Antibody design against a Streptomyces phosphopantetheine-binding protein

An arginine on one of the target's helices sits between two acidic side chains of the starting antibody, forming a salt bridge with each. The target is a phosphopantetheine-binding protein from Streptomyces, possibly just one domain of it, and the binder is an antibody Fv. All structures and binding effects described here are computed, not measured.

Target sequence: MPRALDTASLEQAVAEIWCDILDLPVTKPSEDFMASGGDSIQLLRLISRVKSEFGTELSLVEFLKEPTVESVVAAIAAQS

Starting design: VH: EVKLEESGGGLVQPGGSMKLSCAASGFTFSNYEMDWVRQSPEKGLEWVAEIFSESLGGAIHYAESVKGRFTVSRDDSKSSVYLQMNSLRAEDTGIYYCSGDERHYWGQGTLVTVSA VL: QVVLTQSPGIMSASPGEKVTITCSASSSGKLMYWFQQKPGTSPKLWIYSTSYLASGVPARFRGSGSGTSYSLTISRMEAEDAATYYCQQDSGSRITFGGGTKLEIK

Predicted structure:
Amino acid sequence: MPRALDTASLEQAVAEIWCDILDLPVTKPSEDFMASGGDSIQLLRLISRVKSEFGTELSLVEFLKEPTVESVVAAIAAQS
Amino acid sequence: EVKLEESGGGLVQPGGSMKLSCAASGFTFSNYEMDWVRQSPEKGLEWVAEIFSESLGGAIHYAESVKGRFTVSRDDSKSSVYLQMNSLRAEDTGIYYCSGDERHYWGQGTLVTVSA
Amino acid sequence: QVVLTQSPGIMSASPGEKVTITCSASSSGKLMYWFQQKPGTSPKLWIYSTSYLASGVPARFRGSGSGTSYSLTISRMEAEDAATYYCQQDSGSRITFGGGTKLEIK
Repeated sequence: MPRALDTASLEQAVAEIWCDILDLPVTKPSEDFMASGGDSIQLLRLISRVKSEFGTELSLVEFLKEPTVESVVAAIAAQS
Repeated sequence: EVKLEESGGGLVQPGGSMKLSCAASGFTFSNYEMDWVRQSPEKGLEWVAEIFSESLGGAIHYAESVKGRFTVSRDDSKSSVYLQMNSLRAEDTGIYYCSGDERHYWGQGTLVTVSA
Repeated sequence: QVVLTQSPGIMSASPGEKVTITCSASSSGKLMYWFQQKPGTSPKLWIYSTSYLASGVPARFRGSGSGTSYSLTISRMEAEDAATYYCQQDSGSRITFGGGTKLEIK
């Protein structure tokens, strides 16, 4: 079940998942998933792992409008 | 209690076909990503395919070793996931597990033997 | 694609010994997952996101990672810990498992 949700820890946790999926050493919270080299399957994987780890369901349509670490963090915070 | 139960395994000749089923209970099935993972003495655990949740359009992704031969599907009204296996090879022999929620839940497995 | 290499393949430990099982990834920065499997049963998620214990896992287990090297550690071996342990990673495009480490009790 979900990890504790302090904001700084949450941003770090989401960034770790993001970088793991994209095979990147680091990311800025505002970087676009597709611009970072992400493909559609990796994007779906991100959404699925966020649900599994945090219990948060990201809307695919809404997430695609701004597919960033910041947007994921905001969604988790809003649904907590 | 979450429960996953595979069925449909057995003996099949090379080149043959077989369909596996996995019945799920104890959770809202349509909300969860599901996987097929197989296990053999030679290769250990090997991911086969995934099918994403209904909210992600039930999108599908396959391991390269099975792409074009295997088809995964889900029927959310029956809380079931399926694996249609065609053009079977000896190297497809193994125990096939149904798994869900990013491999948090596992069934007991069903044995598939492709006789050489 | 990320290749996971586990070592050792087989090991034995006496009750109370510290045990370390290693999983080497072909790239850095992974989140590592560990599964425990006993004969005749399916794998069970044991450690997720490198360092978090799954529900019900004894506190003597620890997961860690540095660079390309990831470890599952048991601070004090118990007889019930004898099992095969698999590491697993998921880059979104590919899910791969290590070859397993069979841990036996002496």

Numbering runs sequentially along each chain. Binder residues are marked heavy-chain or light-chain, and each round is made from, and compared with, the best design so far.

1. Problem: Pick the right word for predicted binding after heavy-chain p.Leu56Asp with light-chain p.Ser49Gly and p.Ser93Tyr: stronger or weaker? Solution: Much weaker, with no reliable pose. Originally, heavy-chain Leu56 in CDR-H2 rests against target Leu44 and Ile47, light-chain Ser49 hydrogen-bonds to target Glu53, and light-chain Ser93 grazes target Ile41. Putting a charge beside hydrophobic residues and removing a hydroxyl could both hurt, but the swaps cannot be separated.

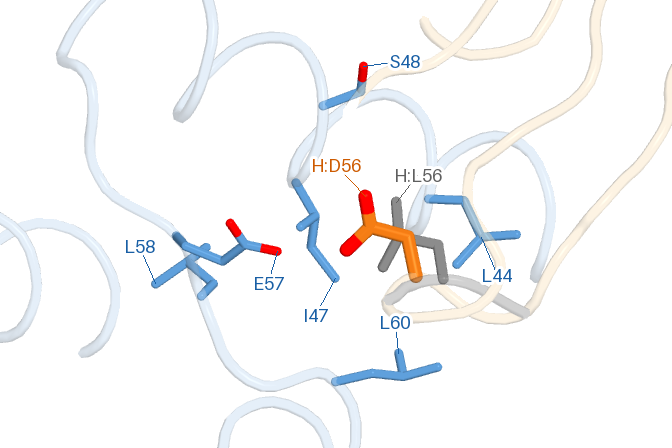
Heavy-chain p.Leu56Asp overlaid on the earlier pose near target Leu44 and Ile47, with the old side chain gray, the new one orange and target residues blue. Only one of the repeated predictions is pictured each time, with dashes for its possible hydrogen bonds; the text counts only contacts that most of the models share.

2. Problem: Is the light-chain p.Lys30Tyr variant predicted to bind more strongly? Solution: No, it appears to bind far more weakly, and its placement is uncertain. Light-chain Lys30 in CDR-L1 holds target Asp20 through a salt bridge and a backbone hydrogen bond. Neutral tyrosine cannot supply that charge pairing, which probably matters here.

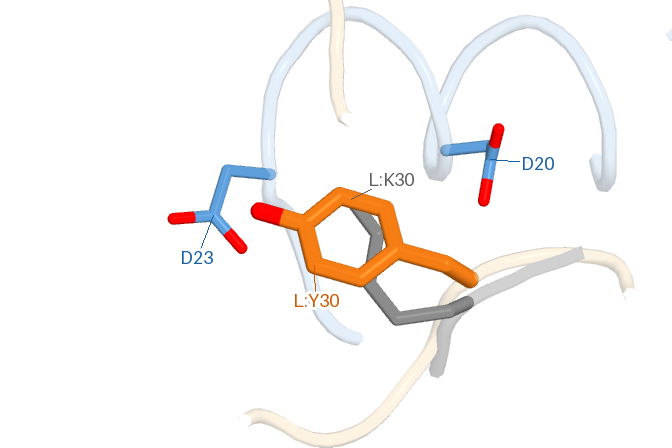
Light-chain p.Lys30Tyr beside target Asp20 and Asp23.

3. Problem: Sort heavy-chain p.Tyr32His with p.Phe52Arg into a predicted bin: stronger binder, weaker binder or no change. Solution: Much weaker binder, lacking a dependable pose. Heavy-chain Tyr32 in CDR-H1 leans on target Lys51, while heavy-chain Phe52 in CDR-H2 covers target Leu44, Arg45 and Ser48. A new arginine might be repelled by target Arg45, though either swap could be responsible.

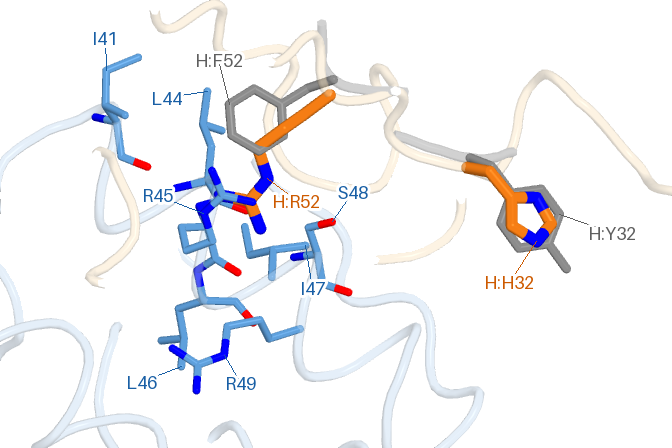
Heavy-chain p.Phe52Arg and p.Tyr32His overlaid on the earlier pose, with target Leu44, Arg45 and Ser48.

4. Problem: How do heavy-chain p.Phe52Leu and light-chain p.Leu31Ala together affect the modelled bound state? Solution: It is greatly destabilised, and no trustworthy pose emerges. Light-chain Leu31 in CDR-L1 normally lies against target Glu16, Ile17 and Asp20. Both swaps shrink a hydrophobic side chain, so lost packing is a plausible cause.

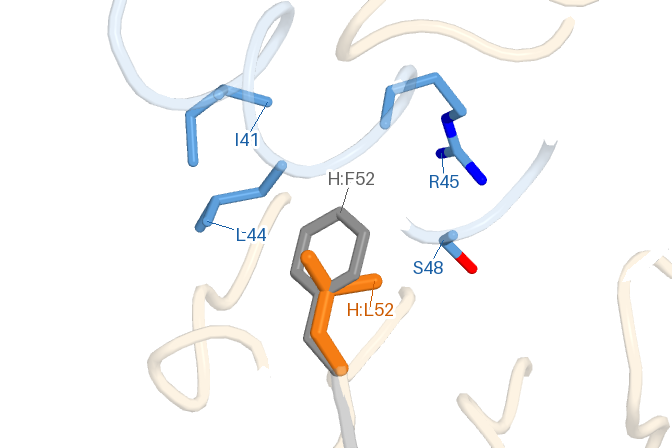
Heavy-chain p.Phe52Leu overlaid on the earlier pose, with target Ile41, Leu44, Arg45 and Ser48.

5. Problem: With heavy-chain p.Glu102Gln and light-chain p.Asp90Ile, is predicted binding stronger or weaker? Solution: Weaker. These CDR-H3 and CDR-L3 positions each lose a salt bridge to target Arg45. The glutamine keeps only packing on target Ser48, the isoleucine only packing on target Arg45, and heavy-chain Phe52 loses contacts too. Neutralising both acids at once may leave the arginine poorly compensated.

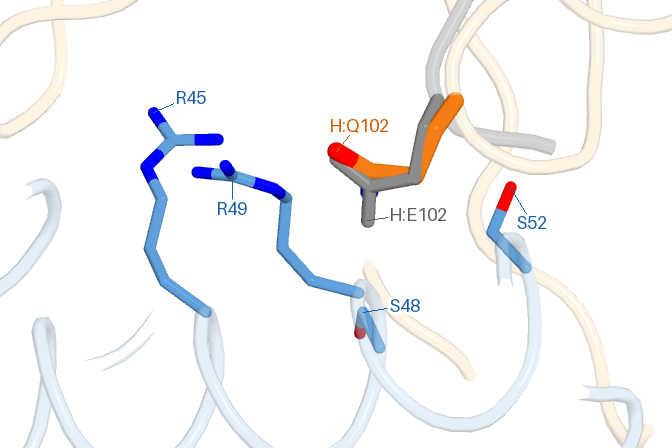
Heavy-chain p.Glu102Gln with target Arg45, Ser48, Arg49 and Ser52.

6. Problem: Is the light-chain p.Ile95Gln variant expected to bind more strongly? Solution: No, it appears comparable. Both side chains at this CDR-L3 position only brush target Arg45, so their polarity seems to matter little. The starting design remains the best design so far.

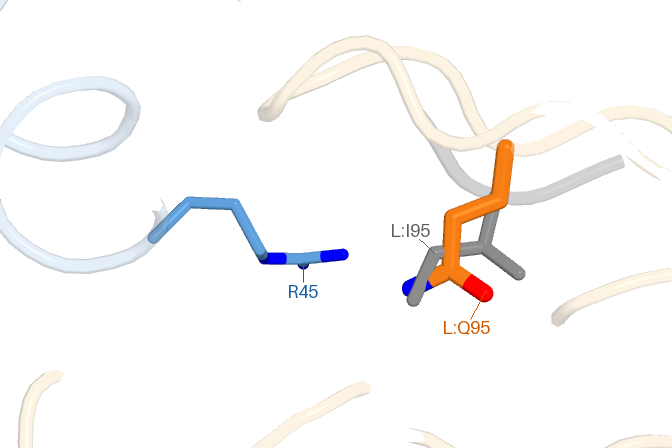
Light-chain p.Ile95Gln near target Arg45.

7. Problem: Which predicted bin suits heavy-chain p.Gly57Leu with p.Glu102Gln: stronger, weaker or unchanged? Solution: Stronger binder, and both swaps are carried forward. In CDR-H2, leucine reaches target Leu60 where glycine had no steady contact. The glutamine gives up the salt bridge to target Arg45 but hydrogen-bonds to the backbone of target Ser48 and still packs against Ser48 and Arg49. Added hydrophobic contact may help, although neither swap is tested alone.

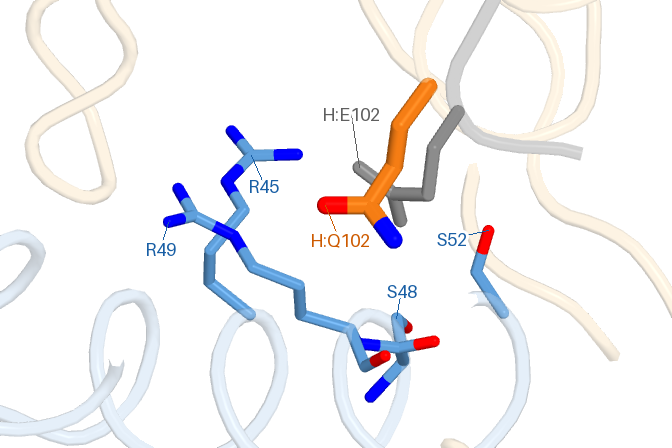
Heavy-chain p.Glu102Gln among target Arg45, Ser48, Arg49 and Ser52.

8. Problem: How would you characterise the computed impact of heavy-chain p.Phe52Trp with light-chain p.Gly92Ser? Solution: The bound state is severely destabilised, with no credible pose. Beforehand, heavy-chain Phe52 sits against target Leu44 and Arg45, and the backbone of light-chain Gly92 in CDR-L3 hydrogen-bonds to target Arg45. The larger ring may crowd the helix, or serine may restrict the loop.

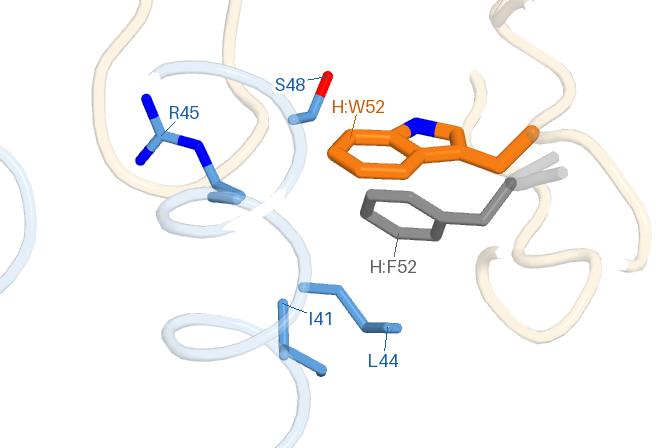
Heavy-chain p.Phe52Trp with target Ile41, Leu44, Arg45 and Ser48.

9. Problem: Choose the word for predicted binding after heavy-chain p.Leu56Met and p.Asp101Ala with light-chain p.Gly29Ser: stronger or weaker? Solution: Much weaker. Methionine preserves the packing on target Leu44 and Ile47 and adds Ser48, but alanine in CDR-H3 drops the hydrogen bond to target Ser52. The CDR-L1 serine, like the glycine, hardly meets the target, while neighbouring light-chain Lys30 loses its hold on target Asp20. These polar losses may outweigh the packing.

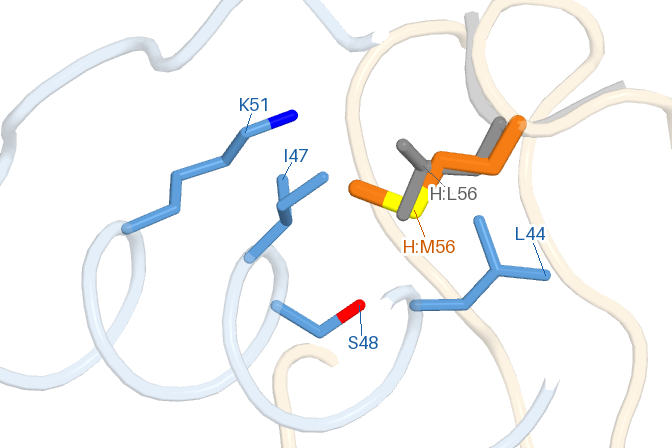
Heavy-chain p.Leu56Met with target Leu44, Ile47, Ser48 and Lys51.

10. Problem: Is light-chain p.Lys30Tyr predicted to strengthen binding in the present design? Solution: No, it appears to bind more weakly. The lysine now forms salt bridges with target Asp20 and Asp23, whereas tyrosine only skims Asp20. A new hydrogen bond from light-chain Ser91 to that residue's backbone apparently does not compensate.

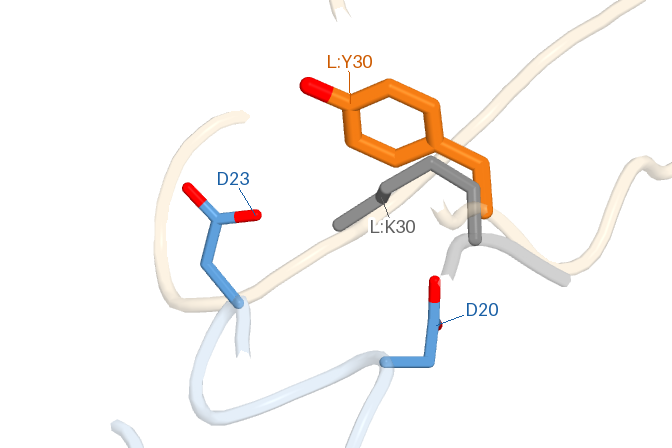
Light-chain p.Lys30Tyr near target Asp20 and Asp23.

11. Problem: Sort heavy-chain p.Leu56His by prediction: stronger binder, weaker binder or no change. Solution: Weaker binder. Histidine still touches target Leu44 and Ile47, but heavy-chain Leu57 loses target Leu60 and heavy-chain Phe52 loses target Arg45. Despite new hydrogen bonds elsewhere, a polar ring seems to suit this hydrophobic patch less well than leucine.

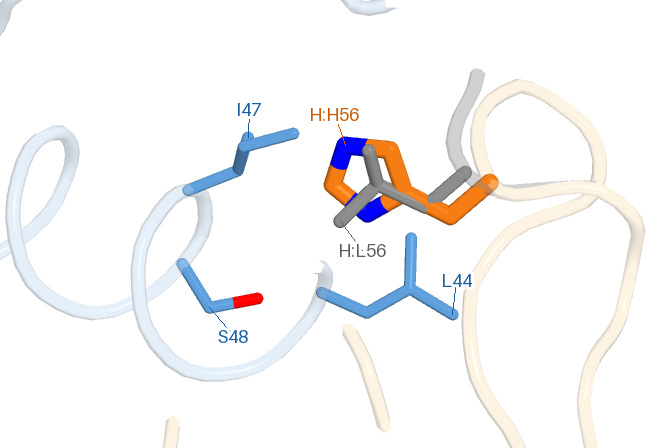
Heavy-chain p.Leu56His with target Leu44, Ile47 and Ser48.

12. Problem: What happens to the modelled bound state with heavy-chain p.Glu33Asp plus light-chain p.Lys30Tyr and p.Asp90Ile? Solution: It is stabilised, and all three swaps are kept. The shorter CDR-H1 acid turns a glancing contact with target Ser48 into a hydrogen bond. Tyrosine replaces the lysine's salt bridges with packing on target Glu16, Cys19 and Pro25, plus hydrogen bonds involving Asp20 and the Pro25 backbone. Isoleucine trades salt bridges with target Arg45 and Arg49 for packing on Arg49. Both light-chain swaps featured in earlier setbacks, so their value probably depends on the surrounding residues, and no single swap can take the credit.

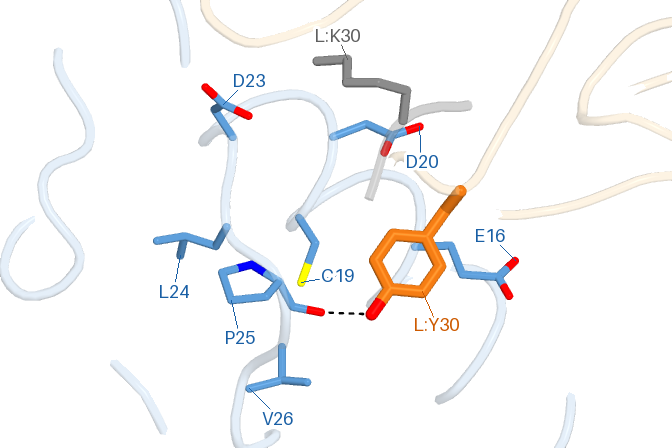
Light-chain p.Lys30Tyr with target Glu16, Cys19, Asp20 and Pro25.

13. Problem: Is the light-chain p.Leu31Gln variant's predicted binding stronger or weaker? Solution: Far weaker, without a settled pose. The leucine packs against target Glu16 and Ile17 while its backbone hydrogen-bonds to target Asp20. Glutamine could keep that backbone bond, so the likelier problem is a polar amide replacing hydrophobic packing.

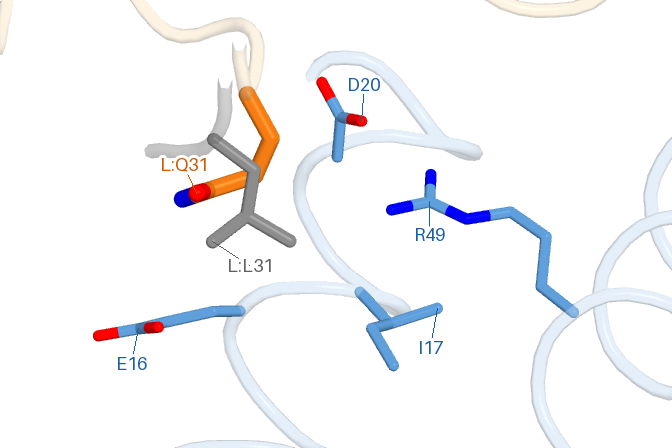
Light-chain p.Leu31Gln with target Glu16, Ile17, Asp20 and Arg49.

14. Problem: Is the heavy-chain p.His104Arg variant predicted to bind more strongly? Solution: Yes, it appears to, and the swap is retained. The CDR-H3 histidine hydrogen-bonds to target Ser52, and arginine does so while also reaching that residue's backbone. Its length and extra donors plausibly explain the gain. Heavy-chain Tyr32 also regains its packing on target Lys51, although heavy-chain Arg103 now lies near the like-charged target Arg49.

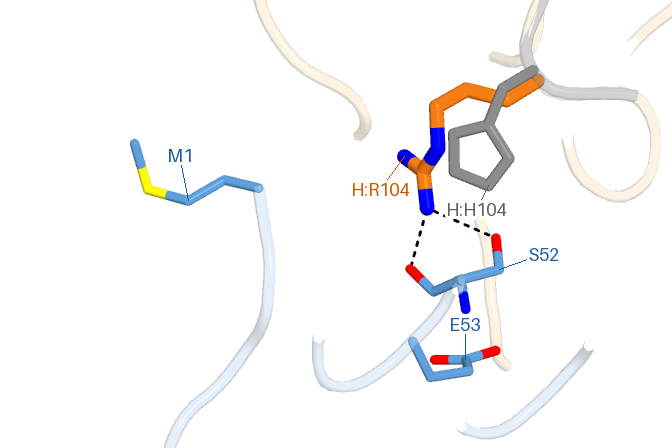
Heavy-chain p.His104Arg with target Met1, Ser52 and Glu53.

15. Problem: Bin heavy-chain p.Leu56Met with light-chain p.Tyr30Arg and p.Ser49Trp: predicted stronger, weaker or unchanged? Solution: Much weaker binder, with no convincing pose. The swaps disturb the packing on target Leu44 and Ile47, remove the ring beside target Pro25, and put a bulky group where a CDR-L2 serine hydrogen-bonded to target Glu53. Their separate costs are unknown.

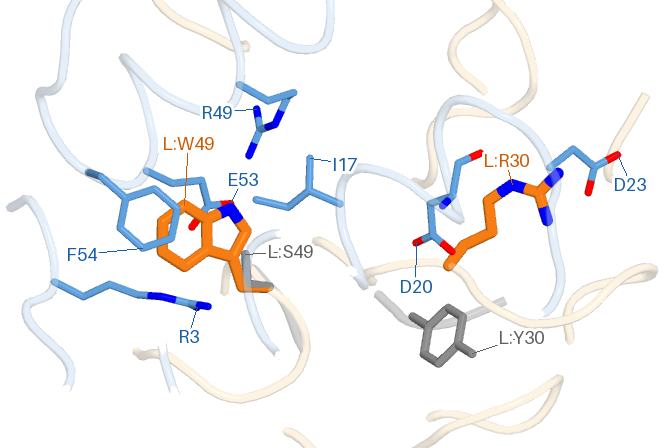
Light-chain p.Tyr30Arg and p.Ser49Trp overlaid on the earlier pose, with target Asp20, Asp23 and Glu53.

16. Problem: How do heavy-chain p.Gln102Asn and light-chain p.Tyr30Asn affect the computed bound state? Solution: It is markedly destabilised. The heavy-chain asparagine hydrogen-bonds to target Ser48 but no longer packs on Arg49. The light-chain asparagine bonds to the backbones of target Cys19 and Leu24 but loses Glu16 and Pro25. Both shorter side chains may cover too little surface.

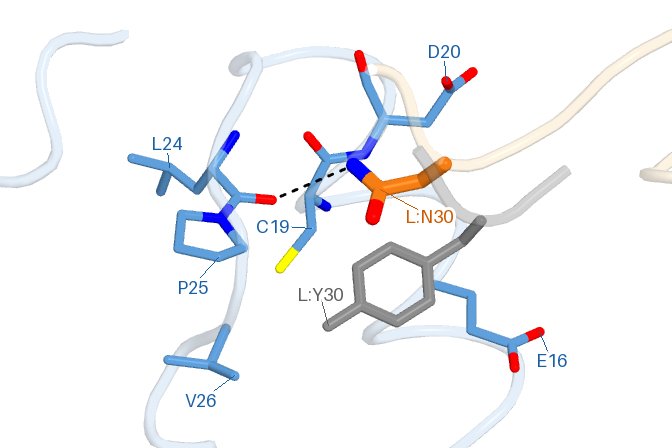
Light-chain p.Tyr30Asn with target Glu16, Cys19, Leu24 and Pro25.

17. Problem: Pick the word for the heavy-chain p.Gln102Phe variant's predicted binding: stronger or weaker? Solution: Much weaker. Phenylalanine keeps the glutamine's packing on target Ser48 and Arg49 but loses Ser52, and heavy-chain Phe52 loses target Ile41. These modest changes do not fully explain so large a drop, though a rigid ring may fit this polar stretch poorly.

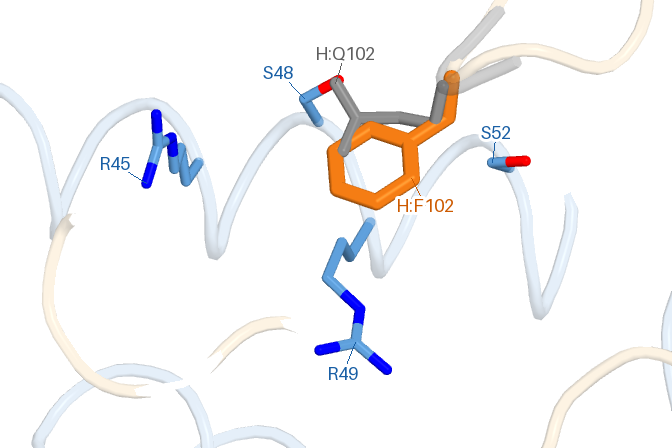
Heavy-chain p.Gln102Phe with target Arg45, Ser48, Arg49 and Ser52.

18. Problem: Is light-chain p.Tyr30Asn alone expected to strengthen binding? Solution: No, the variant appears to bind far more weakly. Asparagine again bonds to the backbones of target Cys19 and Leu24 while giving up Glu16 and Pro25, and light-chain Gly92 loses its backbone bond to target Asp20. This swap is enough for a large loss, suggesting that the ring's broad contact matters in this design.

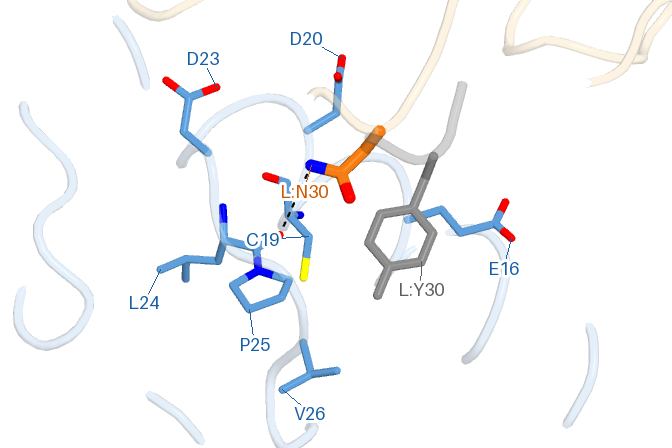
Light-chain p.Tyr30Asn among target Glu16, Cys19, Asp20, Leu24 and Pro25.

The best design overall comes from round 14. It carries heavy-chain p.Glu33Asp, p.Gly57Leu, p.Glu102Gln and p.His104Arg with light-chain p.Lys30Tyr and p.Asp90Ile. It is predicted to bind far better than the start, with a confidently modelled interface.

Final design: VH: EVKLEESGGGLVQPGGSMKLSCAASGFTFSNYDMDWVRQSPEKGLEWVAEIFSESLLGAIHYAESVKGRFTVSRDDSKSSVYLQMNSLRAEDTGIYYCSGDQRRYWGQGTLVTVSA VL: QVVLTQSPGIMSASPGEKVTITCSASSSGYLMYWFQQKPGTSPKLWIYSTSYLASGVPARFRGSGSGTSYSLTISRMEAEDAATYYCQQISGSRITFGGGTKLEIK

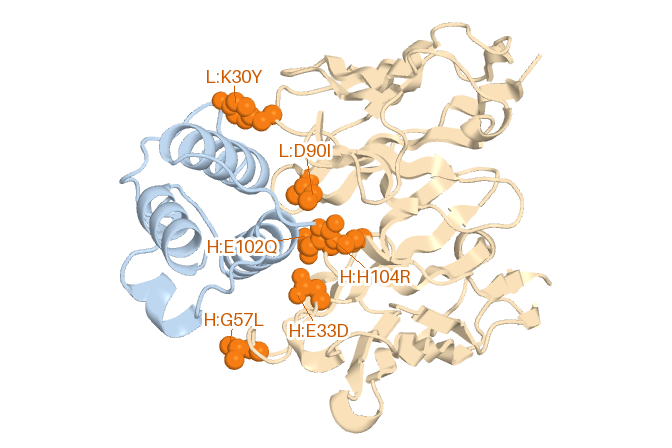
The whole final complex, with the target pale blue, the binder pale orange and side chains that differ from the start as orange spheres.

What does this target want? The predictions favor hydrophobic cover for target Ile41, Leu44, Ile47 and Leu60, supplied by heavy-chain Phe52, Leu56 and Leu57, and for target Ile17, supplied by light-chain Leu31. Around target Ser48 and Ser52 they favor polar side chains: heavy-chain Asp33, Asp101, Gln102 and Arg104. Target Arg45 keeps a salt bridge with heavy-chain Glu50, while light-chain Ile90 packs on target Arg49. Near target Asp20 and Pro25, light-chain position 30 does better as lysine in the earlier designs and as tyrosine once heavy-chain Asp33 and light-chain Ile90 accompany it.

The predictions argue against polar replacements for heavy-chain Leu56 or light-chain Leu31, phenylalanine at heavy-chain position 102, and asparagine at light-chain position 30. Every variant that replaces heavy-chain Phe52 also fares much worse, though always alongside another swap.